The starting design is a nanobody (VHH) of 114 residues, set against LptB, the ATP-binding protein of the lipopolysaccharide export system in Pseudomonadota.

Target sequence: MTEAALETRHLAVSFGGVRATRDVSFSVAPKELVAIIGPNGAGKSTLLNLITGVLKPDSGQVLTAGKDITGWKPHHIVRAGIGRKFQVPSTFDDLSVRENIEVSVNGPGAARGGGMNVDTVLERVGLTAKADTLACNLSHGHRQWLEIGMVLALRPRVLLLDEPTAGMTPEETARTAEIARDVAQVCSVVAIEHDMSFVRALNCRTVVLHQGALLRDSDFQTISEDEEVRDIYLGRQT

Starting nanobody: QVQLQESGGGLVQAGGSLRLSCAASGSTFDINKMGWYRQAPGKQREFVAISATSLIKYAGSVKGRFTISRDNAKNTVYLQMNSLEPEDTAVYYCNVRTLVADYWGQGTQVTVSA

Computed backbone of the complex, before any changes:
Amino acid sequence: MTEAALETRHLAVSFGGVRATRDVSFSVAPKELVAIIGPNGAGKSTLLNLITGVLKPDSGQVLTAGKDITGWKPHHIVRAGIGRKFQVPSTFDDLSVRENIEVSVNGPGAARGGGMNVDTVLERVGLTAKADTLACNLSHGHRQWLEIGMVLALRPRVLLLDEPTAGMTPEETARTAEIARDVAQVCSVVAIEHDMSFVRALNCRTVVLHQGALLRDSDFQTISEDEEVRDIYLGRQT
Amino acid sequence: QVQLQESGGGLVQAGGSLRLSCAASGSTFDINKMGWYRQAPGKQREFVAISATSLIKYAGSVKGRFTISRDNAKNTVYLQMNSLEPEDTAVYYCNVRTLVADYWGQGTQVTVSA
């Protein structure tokens, strides 16, 4: 039995009596693509912050490949294989796309044995044709793909994508879903989104978060037909 | 976290030289990139030079006159500025990026008189 690439066990945190994360347990298999969805305020950002070490939980655990990383500082969690573009300016605007990837491949956070081949990263994030373009001259969508590539270059075990399609056109959203699926062939991918068009394009295991708790964990088709999930997004329930 | 201390600024005549230093301390083992930016009065902060693991790059306006270097044992980055011009007058900021965060120094004033 393969160990989970990412696992939370009874994860909880409160702020001023408000339970922002309420006993969240779930696991992500190696090279699995998972979407975590929910309306704004469902606790998606808090969950990401607990996993990445920005917040320390009040109780529960976070594990990667069986290793307990609960409460570790963010840079240690990145070195343990959990990649997210996190509070860091995403690109070096005055470097080319290739140069941005090279900095990650050759940097201190790269996996043992070195980072991923630069040209392979460019191909997986769809930026081969833009390799010599300065990052500051990229469209918003292409910049997001470069950000994904910079983390992928580290060869993470798990890649966390925090609302990767914000501000994208429908065509860019569809391309981003293709990129996420391709990247999932080499590491686990967890995409955090509220945009149902992207989640539909991913068509993968979908976890629904509501009021800090896991409400559902099933295939996208089942989630898309779930009346309670629909009501939560439409605000029809109290 | 990372703390940054710049030094080496000052007043110099056109054609002169200055050497800026920026020492990083704290949690420095995963520094990805160190660099220099500058902001002239009334202008936006602009890129000057970057030193990453296998990459050094300069803004076109300073190429050939400025040299960035690092002393990794001291976690210090330097900017050697030669053939200074009045247009180089600015506050110079040290920038350090780790795997998870971006840090900026408080800046050091460089003034180049005609």

Every structure and outcome here comes from a model's prediction, not from an experiment. Residues are numbered sequentially along each chain, not by an antibody scheme.

In CDR1, F29 and D30 rest against target H75, N32 against target P108 and K33 against target F92. CDR2 covers target L95, V103 and N106, and its K57 forms a salt bridge with target E99. Framework residue F47 meets target D94. In CDR3, R97 lies along target P89 and F92, while L99 and V100 reach target V78 and P74. This design is the current lead until a variant outranks it.

How would F29→Y and K33→L in CDR1, with L99→Q in CDR3, change the interaction with the target? They are predicted to strengthen it. Y29 stays against target H75 and adds a hydrogen bond to it. L33 meets target F92 as the lysine did, but without bringing a charge to the aromatic ring, which may be the better match. Q99 only grazes target V78, where the leucine sat firmly. The credit cannot be divided, and all three mutations are carried forward.

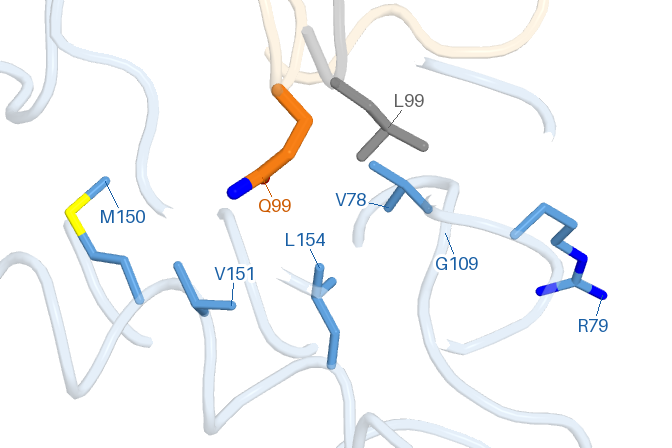
L99→Q near target V78, V151 and L154, with the old side chain in gray, the new one in orange and target residues in blue. The close-ups each come from a single predicted structure, whose polar contacts are dashed; the text follows the consensus of the predictions, so the two can differ.

Is the binder improved by L33→R in CDR1, with S54→G and L55→N in CDR2? It appears not; predicted binding worsens sharply. The variant has no reliable placement on the target, so its contacts cannot be read. In the current lead, L33 covers target F92, S54 hydrogen-bonds to target N106, and L55 lies across target L95, E99 and V103. Trading both leucines for polar residues plausibly removes much of the hydrophobic footing.

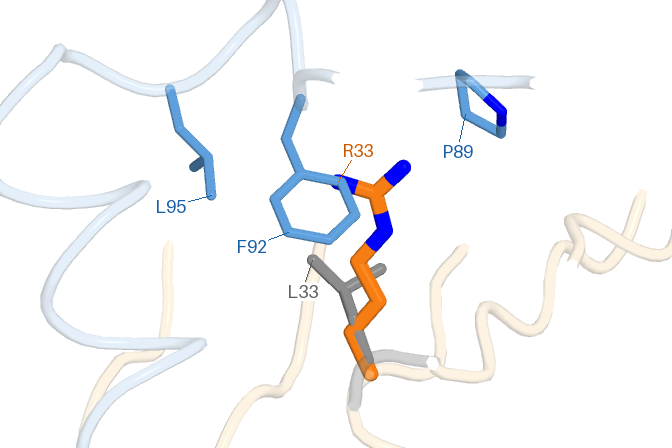
L33→R near target P89, F92 and L95, with the variant laid onto the earlier design's pose.

Is the I31→L variant, altered in CDR1, predicted to bind more tightly than the current lead? No, computed binding is essentially unchanged. Either side chain merely brushes target P108, so rearranging its branches probably has little to act on. I31 stays.

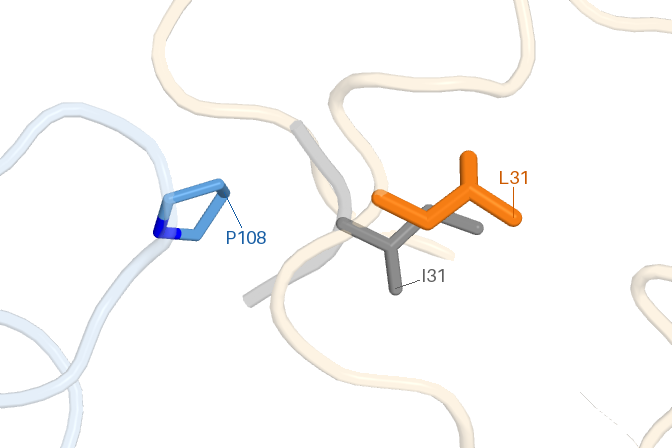
I31→L beside target P108.

Should a variant with N32→L in CDR1, A52→G in CDR2 and Q99→R in CDR3 be considered a downgrade? No, the prediction makes it a lateral move. L32 settles against target F92, V103 and G107, which the asparagine only skimmed. R99 hydrogen-bonds to the backbone of target P108 and leans on target L154. G52, however, gives up the alanine's contact with target V103. Gains and losses may cancel, and none of these mutations is kept.

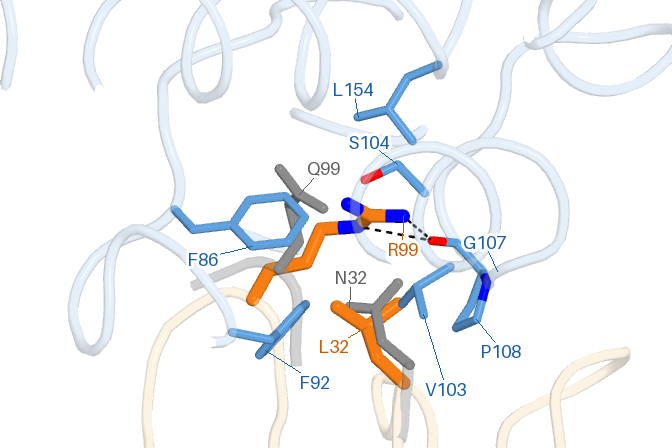
Q99→R and N32→L among target F92, V103, G107, P108 and L154.

Is a variant with Y29→D and D30→G in CDR1 and A52→V in CDR2 expected to bind less well than the current lead? Yes, less well in the model. D29 still touches target H75 but lacks the tyrosine's hydrogen bond, and G30 has almost no hold there. V52 meets target V103 as the alanine did. The pose shifts, parting binder L55 from target L95 and E99 and breaking a hydrogen bond between framework Y37 and target D94. That displacement may explain the decline, though its cause is not isolated.

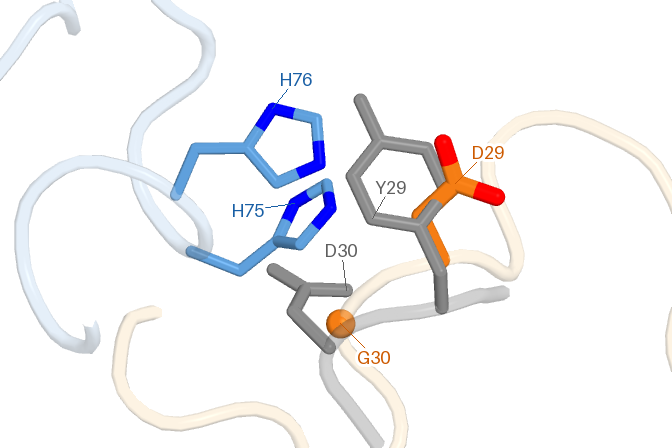
Y29→D and D30→G near target H75 and H76, with the old binder laid onto the new pose.

Is weaker binding predicted with I50→M in CDR2? No, comparable binding is expected. Methionine lies against target L95 just as isoleucine does, suggesting that either medium-sized hydrophobic side chain serves here. I50 is retained.

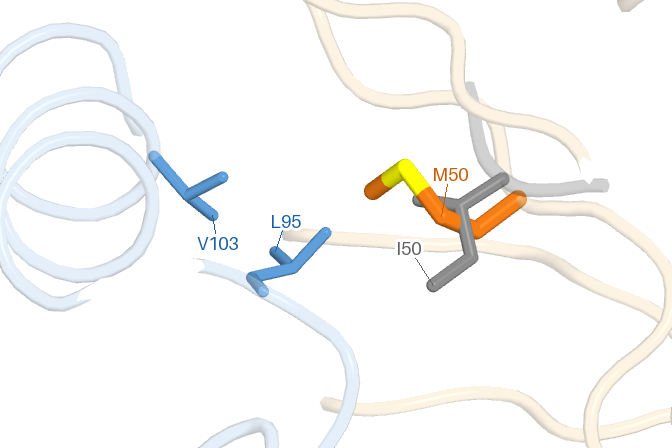
I50→M near target L95 and V103.

What would S27→T, D30→L and L33→Y, all in CDR1, do to the interaction? They are expected to weaken it. Position 27 makes no lasting contact in either form. L30 keeps the aspartate's contact with target H75 but loses the one with P108, and Y33 still meets target F92. Tyrosine may be too bulky or polar for that spot, but these modest contact changes do not settle the cause.

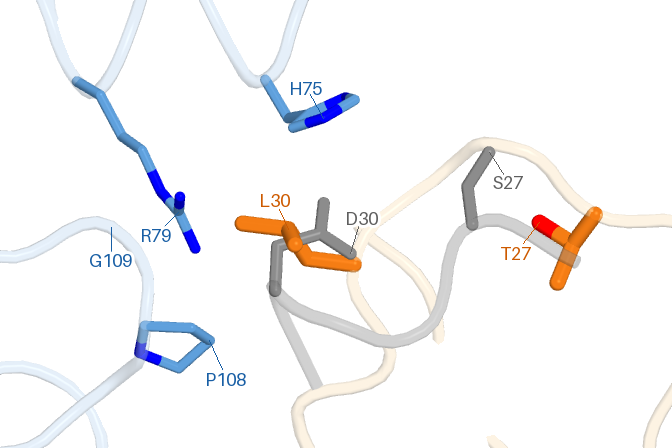
D30→L and S27→T near target H75, R79 and P108.

Does Y29→A in CDR1 improve the binder? It appears not; the predicted binding hardly moves. Alanine gives up both the ring contact and the hydrogen bond with target H75, and only skims target R79 and P108. Binder V100 picks up H75, while Y37 loses its hydrogen bond to target D94. Since this mutation stands alone, the tyrosine looks dispensable, although it remains in the current lead.

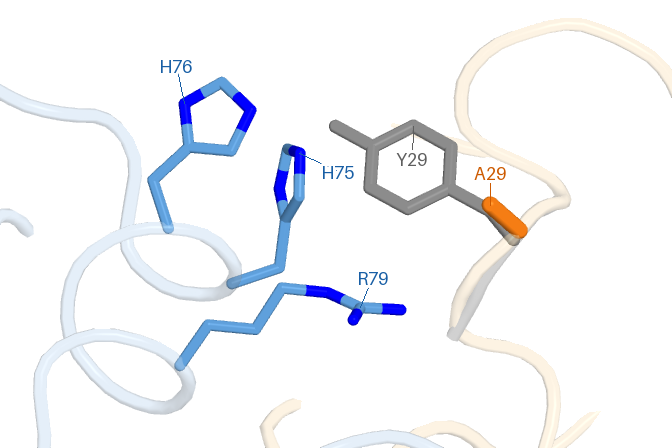
Y29→A near target H75, H76 and R79.

With K57→I in CDR2, is the binder expected to hold the target more tightly? No; predicted binding is far weaker. Isoleucine still touches target L95 and E99, but it cannot form the lysine's salt bridge with E99 or its hydrogen bond to the backbone of target D94. Neighbouring contacts rearrange too, with binder L55 leaving target L95. This acidic part of the target seems to need the positive tip as well as the carbon chain behind it.

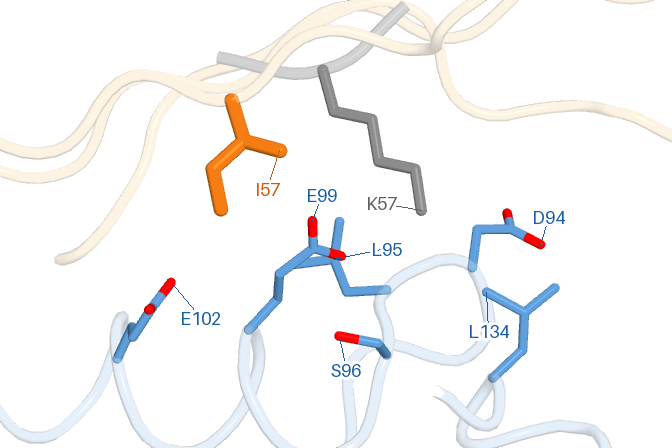
K57→I beside target D94, L95 and E99.

Would Y29→H and N32→I in CDR1, with S54→R in CDR2, count as a downgrade? No, they are a predicted upgrade. I32 nestles against target F86, F92 and P108, a nonpolar patch that should suit it better than it suited the loosely held asparagine. H29 leaves target H75, and R54 preserves the serine's hydrogen bond to target N106. Binder Q99 now meets target V78 and hydrogen-bonds to the backbones of target R84 and Q87. I32 is a plausible contributor, but it is not tested alone. All three mutations enter the current lead.

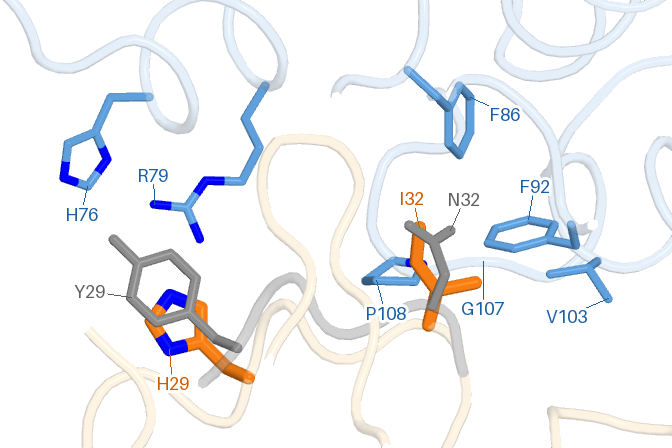
N32→I and Y29→H near target R79, F86, F92 and P108.

Is the V100→F variant, altered in CDR3, predicted to bind less well than the current lead? No, it is modelled as binding better. Valine only just reaches target P74, H75 and Q87, whereas phenylalanine lies firmly against P74, H75 and V78. The larger ring appears to span a gap and cover this helical surface. The gain belongs to this single mutation, and F100 is carried forward.

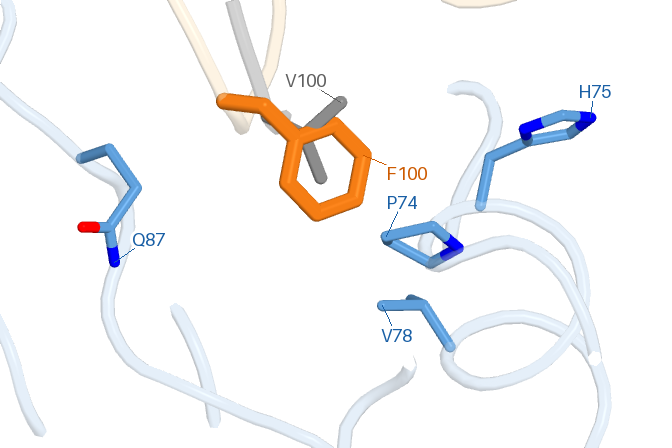
V100→F beside target P74, H75, V78 and Q87.

Would one anticipate a drop in computed binding from H29→F, D30→E and L33→M in CDR1? Yes, weaker binding is predicted. F29 rests on target H75 but lacks the backbone hydrogen bond that H29 now makes to target R79. E30 gains a salt bridge with R79, and M33 stays against target F92. Elsewhere, binder Q99 loses target V78 and its hydrogen bond to R84, and binder Y37 pulls away from target D94. Those losses may outweigh the new salt bridge.

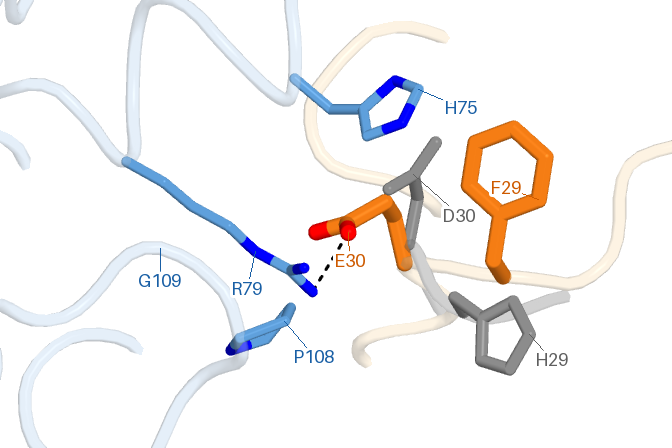
D30→E and H29→F near target H75, R79 and P108.

How would L33→K, restoring the original CDR1 residue, affect the interaction? It is predicted to weaken it greatly. Lysine still touches target F92, but binder Y37 loses its close fit with target D94, R97 its fit with target P89, and Q99 its hydrogen bond to target R84. A charge beside the F92 ring probably unsettles the surrounding interface. This isolated change supports leucine at position 33 and suggests that it contributed to the first variant's gain.

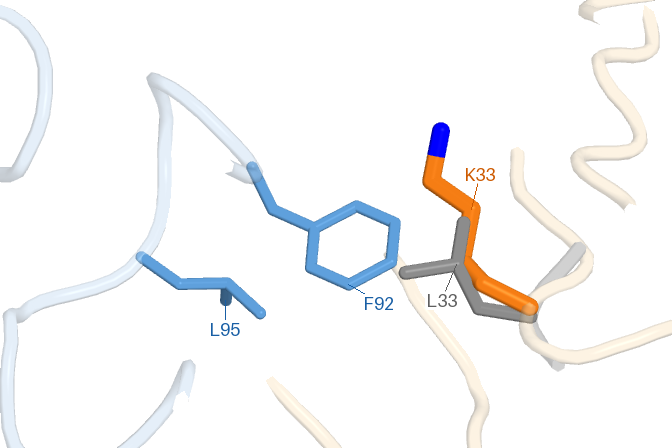
L33→K near target F92 and L95.

Is the binder improved by I31→S and L33→Y in CDR1, with Q99→G in CDR3? It appears not; computed binding falls steeply. S31 brushes target P108 as isoleucine did, and Y33 remains against target F92. G99 loses all the glutamine's contacts, with target V78 and F86 and with the backbones of R84 and Q87. That is the most visible damage, but Y33 also appears in an earlier weakened variant and may share the blame.

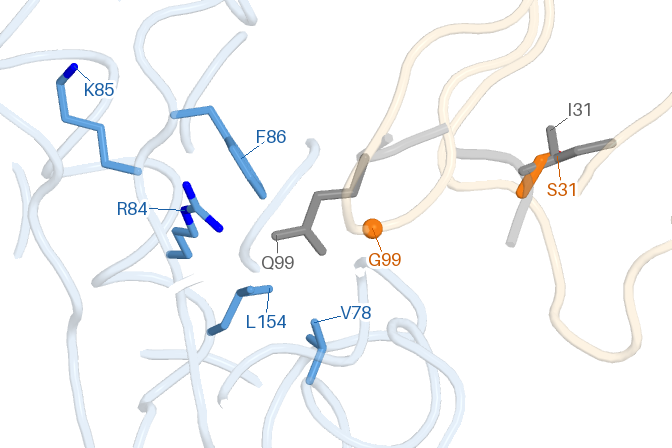
Q99→G and I31→S, shown with target V78, R84 and F86.

Is tighter binding predicted with D30→P and I31→L in CDR1 and F100→L in CDR3? No; modelled binding comes out weaker. P30 keeps target H75 and adds P108, while L31 drifts out of contact. L100 meets target Q87 and leaves the P74, H75 and V78 surface that phenylalanine covered. Binder I32 also loses target F92. Given the earlier gain from F100 alone, removing its ring is a likely cause, though the proline could matter too.

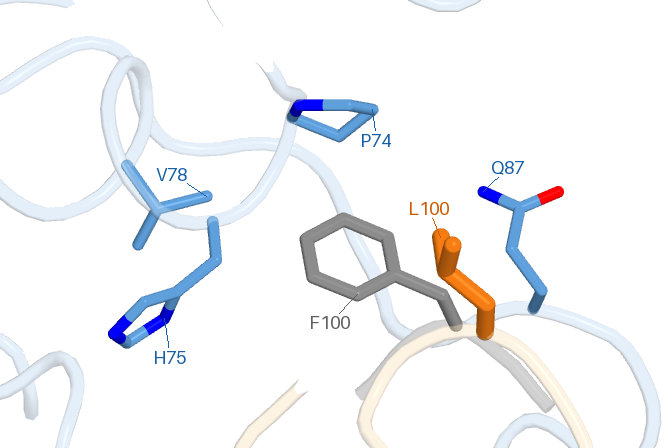
F100→L near target P74, H75, V78 and Q87.

Should A52→W in CDR2 be considered a downgrade? Yes, a large one by prediction. Alanine just grazes target V103, whereas tryptophan presses against target L95, E99 and V103. Binder L55 loses L95 and E99 in turn, and binder I32 loses target F92. The bulky ring seems to take space that its neighbours were using to better effect.

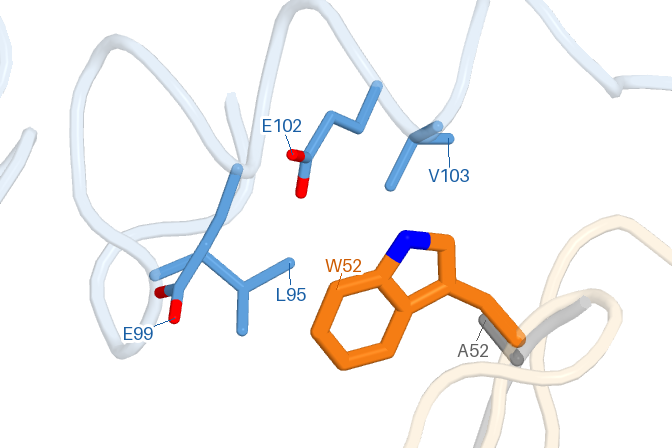
A52→W among target L95, E99, E102 and V103.

Is the I50→W variant, altered in CDR2, expected to bind less well than the current lead? Yes, less well according to the model. Isoleucine now touches target D94 and L95 only lightly, and tryptophan lies against both as well as F92. Yet binder Y37 loses its close fit with D94, and R97 its hydrogen bond to the backbone of target P89. Since methionine was tolerated here, the difficulty is probably the ring's size and rigidity.

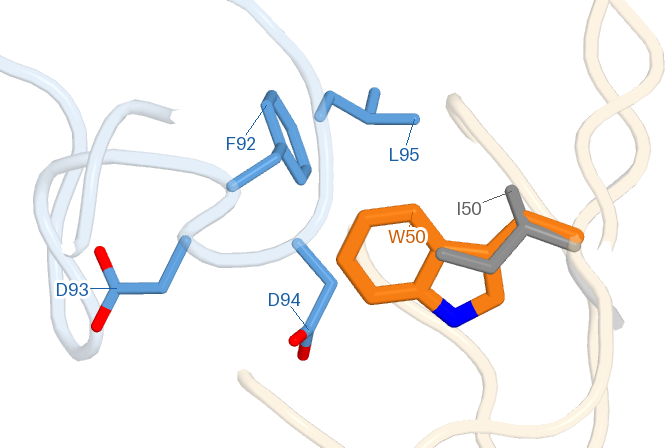
I50→W beside target F92, D94 and L95.

The best design overall is the one produced by V100→F. It differs from the start by F29→H, N32→I, K33→L, S54→R, L99→Q and V100→F. It is predicted to bind far better than the start, and its interface is modelled with confidence.

Final nanobody: QVQLQESGGGLVQAGGSLRLSCAASGSTHDIILMGWYRQAPGKQREFVAISATRLIKYAGSVKGRFTISRDNAKNTVYLQMNSLEPEDTAVYYCNVRTQFADYWGQGTQVTVSA

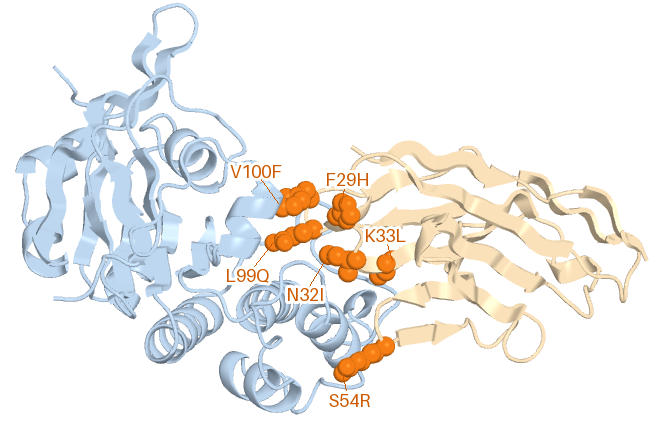
The whole final complex, with the target in pale blue, the binder in pale orange and side chains that differ from the start as orange spheres.

For this target, the predictions favor aliphatic side chains around its F92: leucine at binder position 33 and, less certainly, isoleucine at 32. They favor lysine at 57, pairing with target E99 and the backbone of D94, and phenylalanine at 100, covering target P74, H75 and V78. These residues work alongside binder Y37 and F47 at target D94, L55 at target L95, R97 at target P89, and Q99 along the target backbone at R84 and Q87. Those supporting residues are not tested singly, but variants predicted to be weaker often disturb them.

Binder positions 29 and 31 look more forgiving, and position 50 accepts isoleucine or methionine. The predictions argue against a positive charge at 33, a purely hydrophobic replacement at 57, and tryptophan at 50 or 52, where added contacts come at the expense of established ones.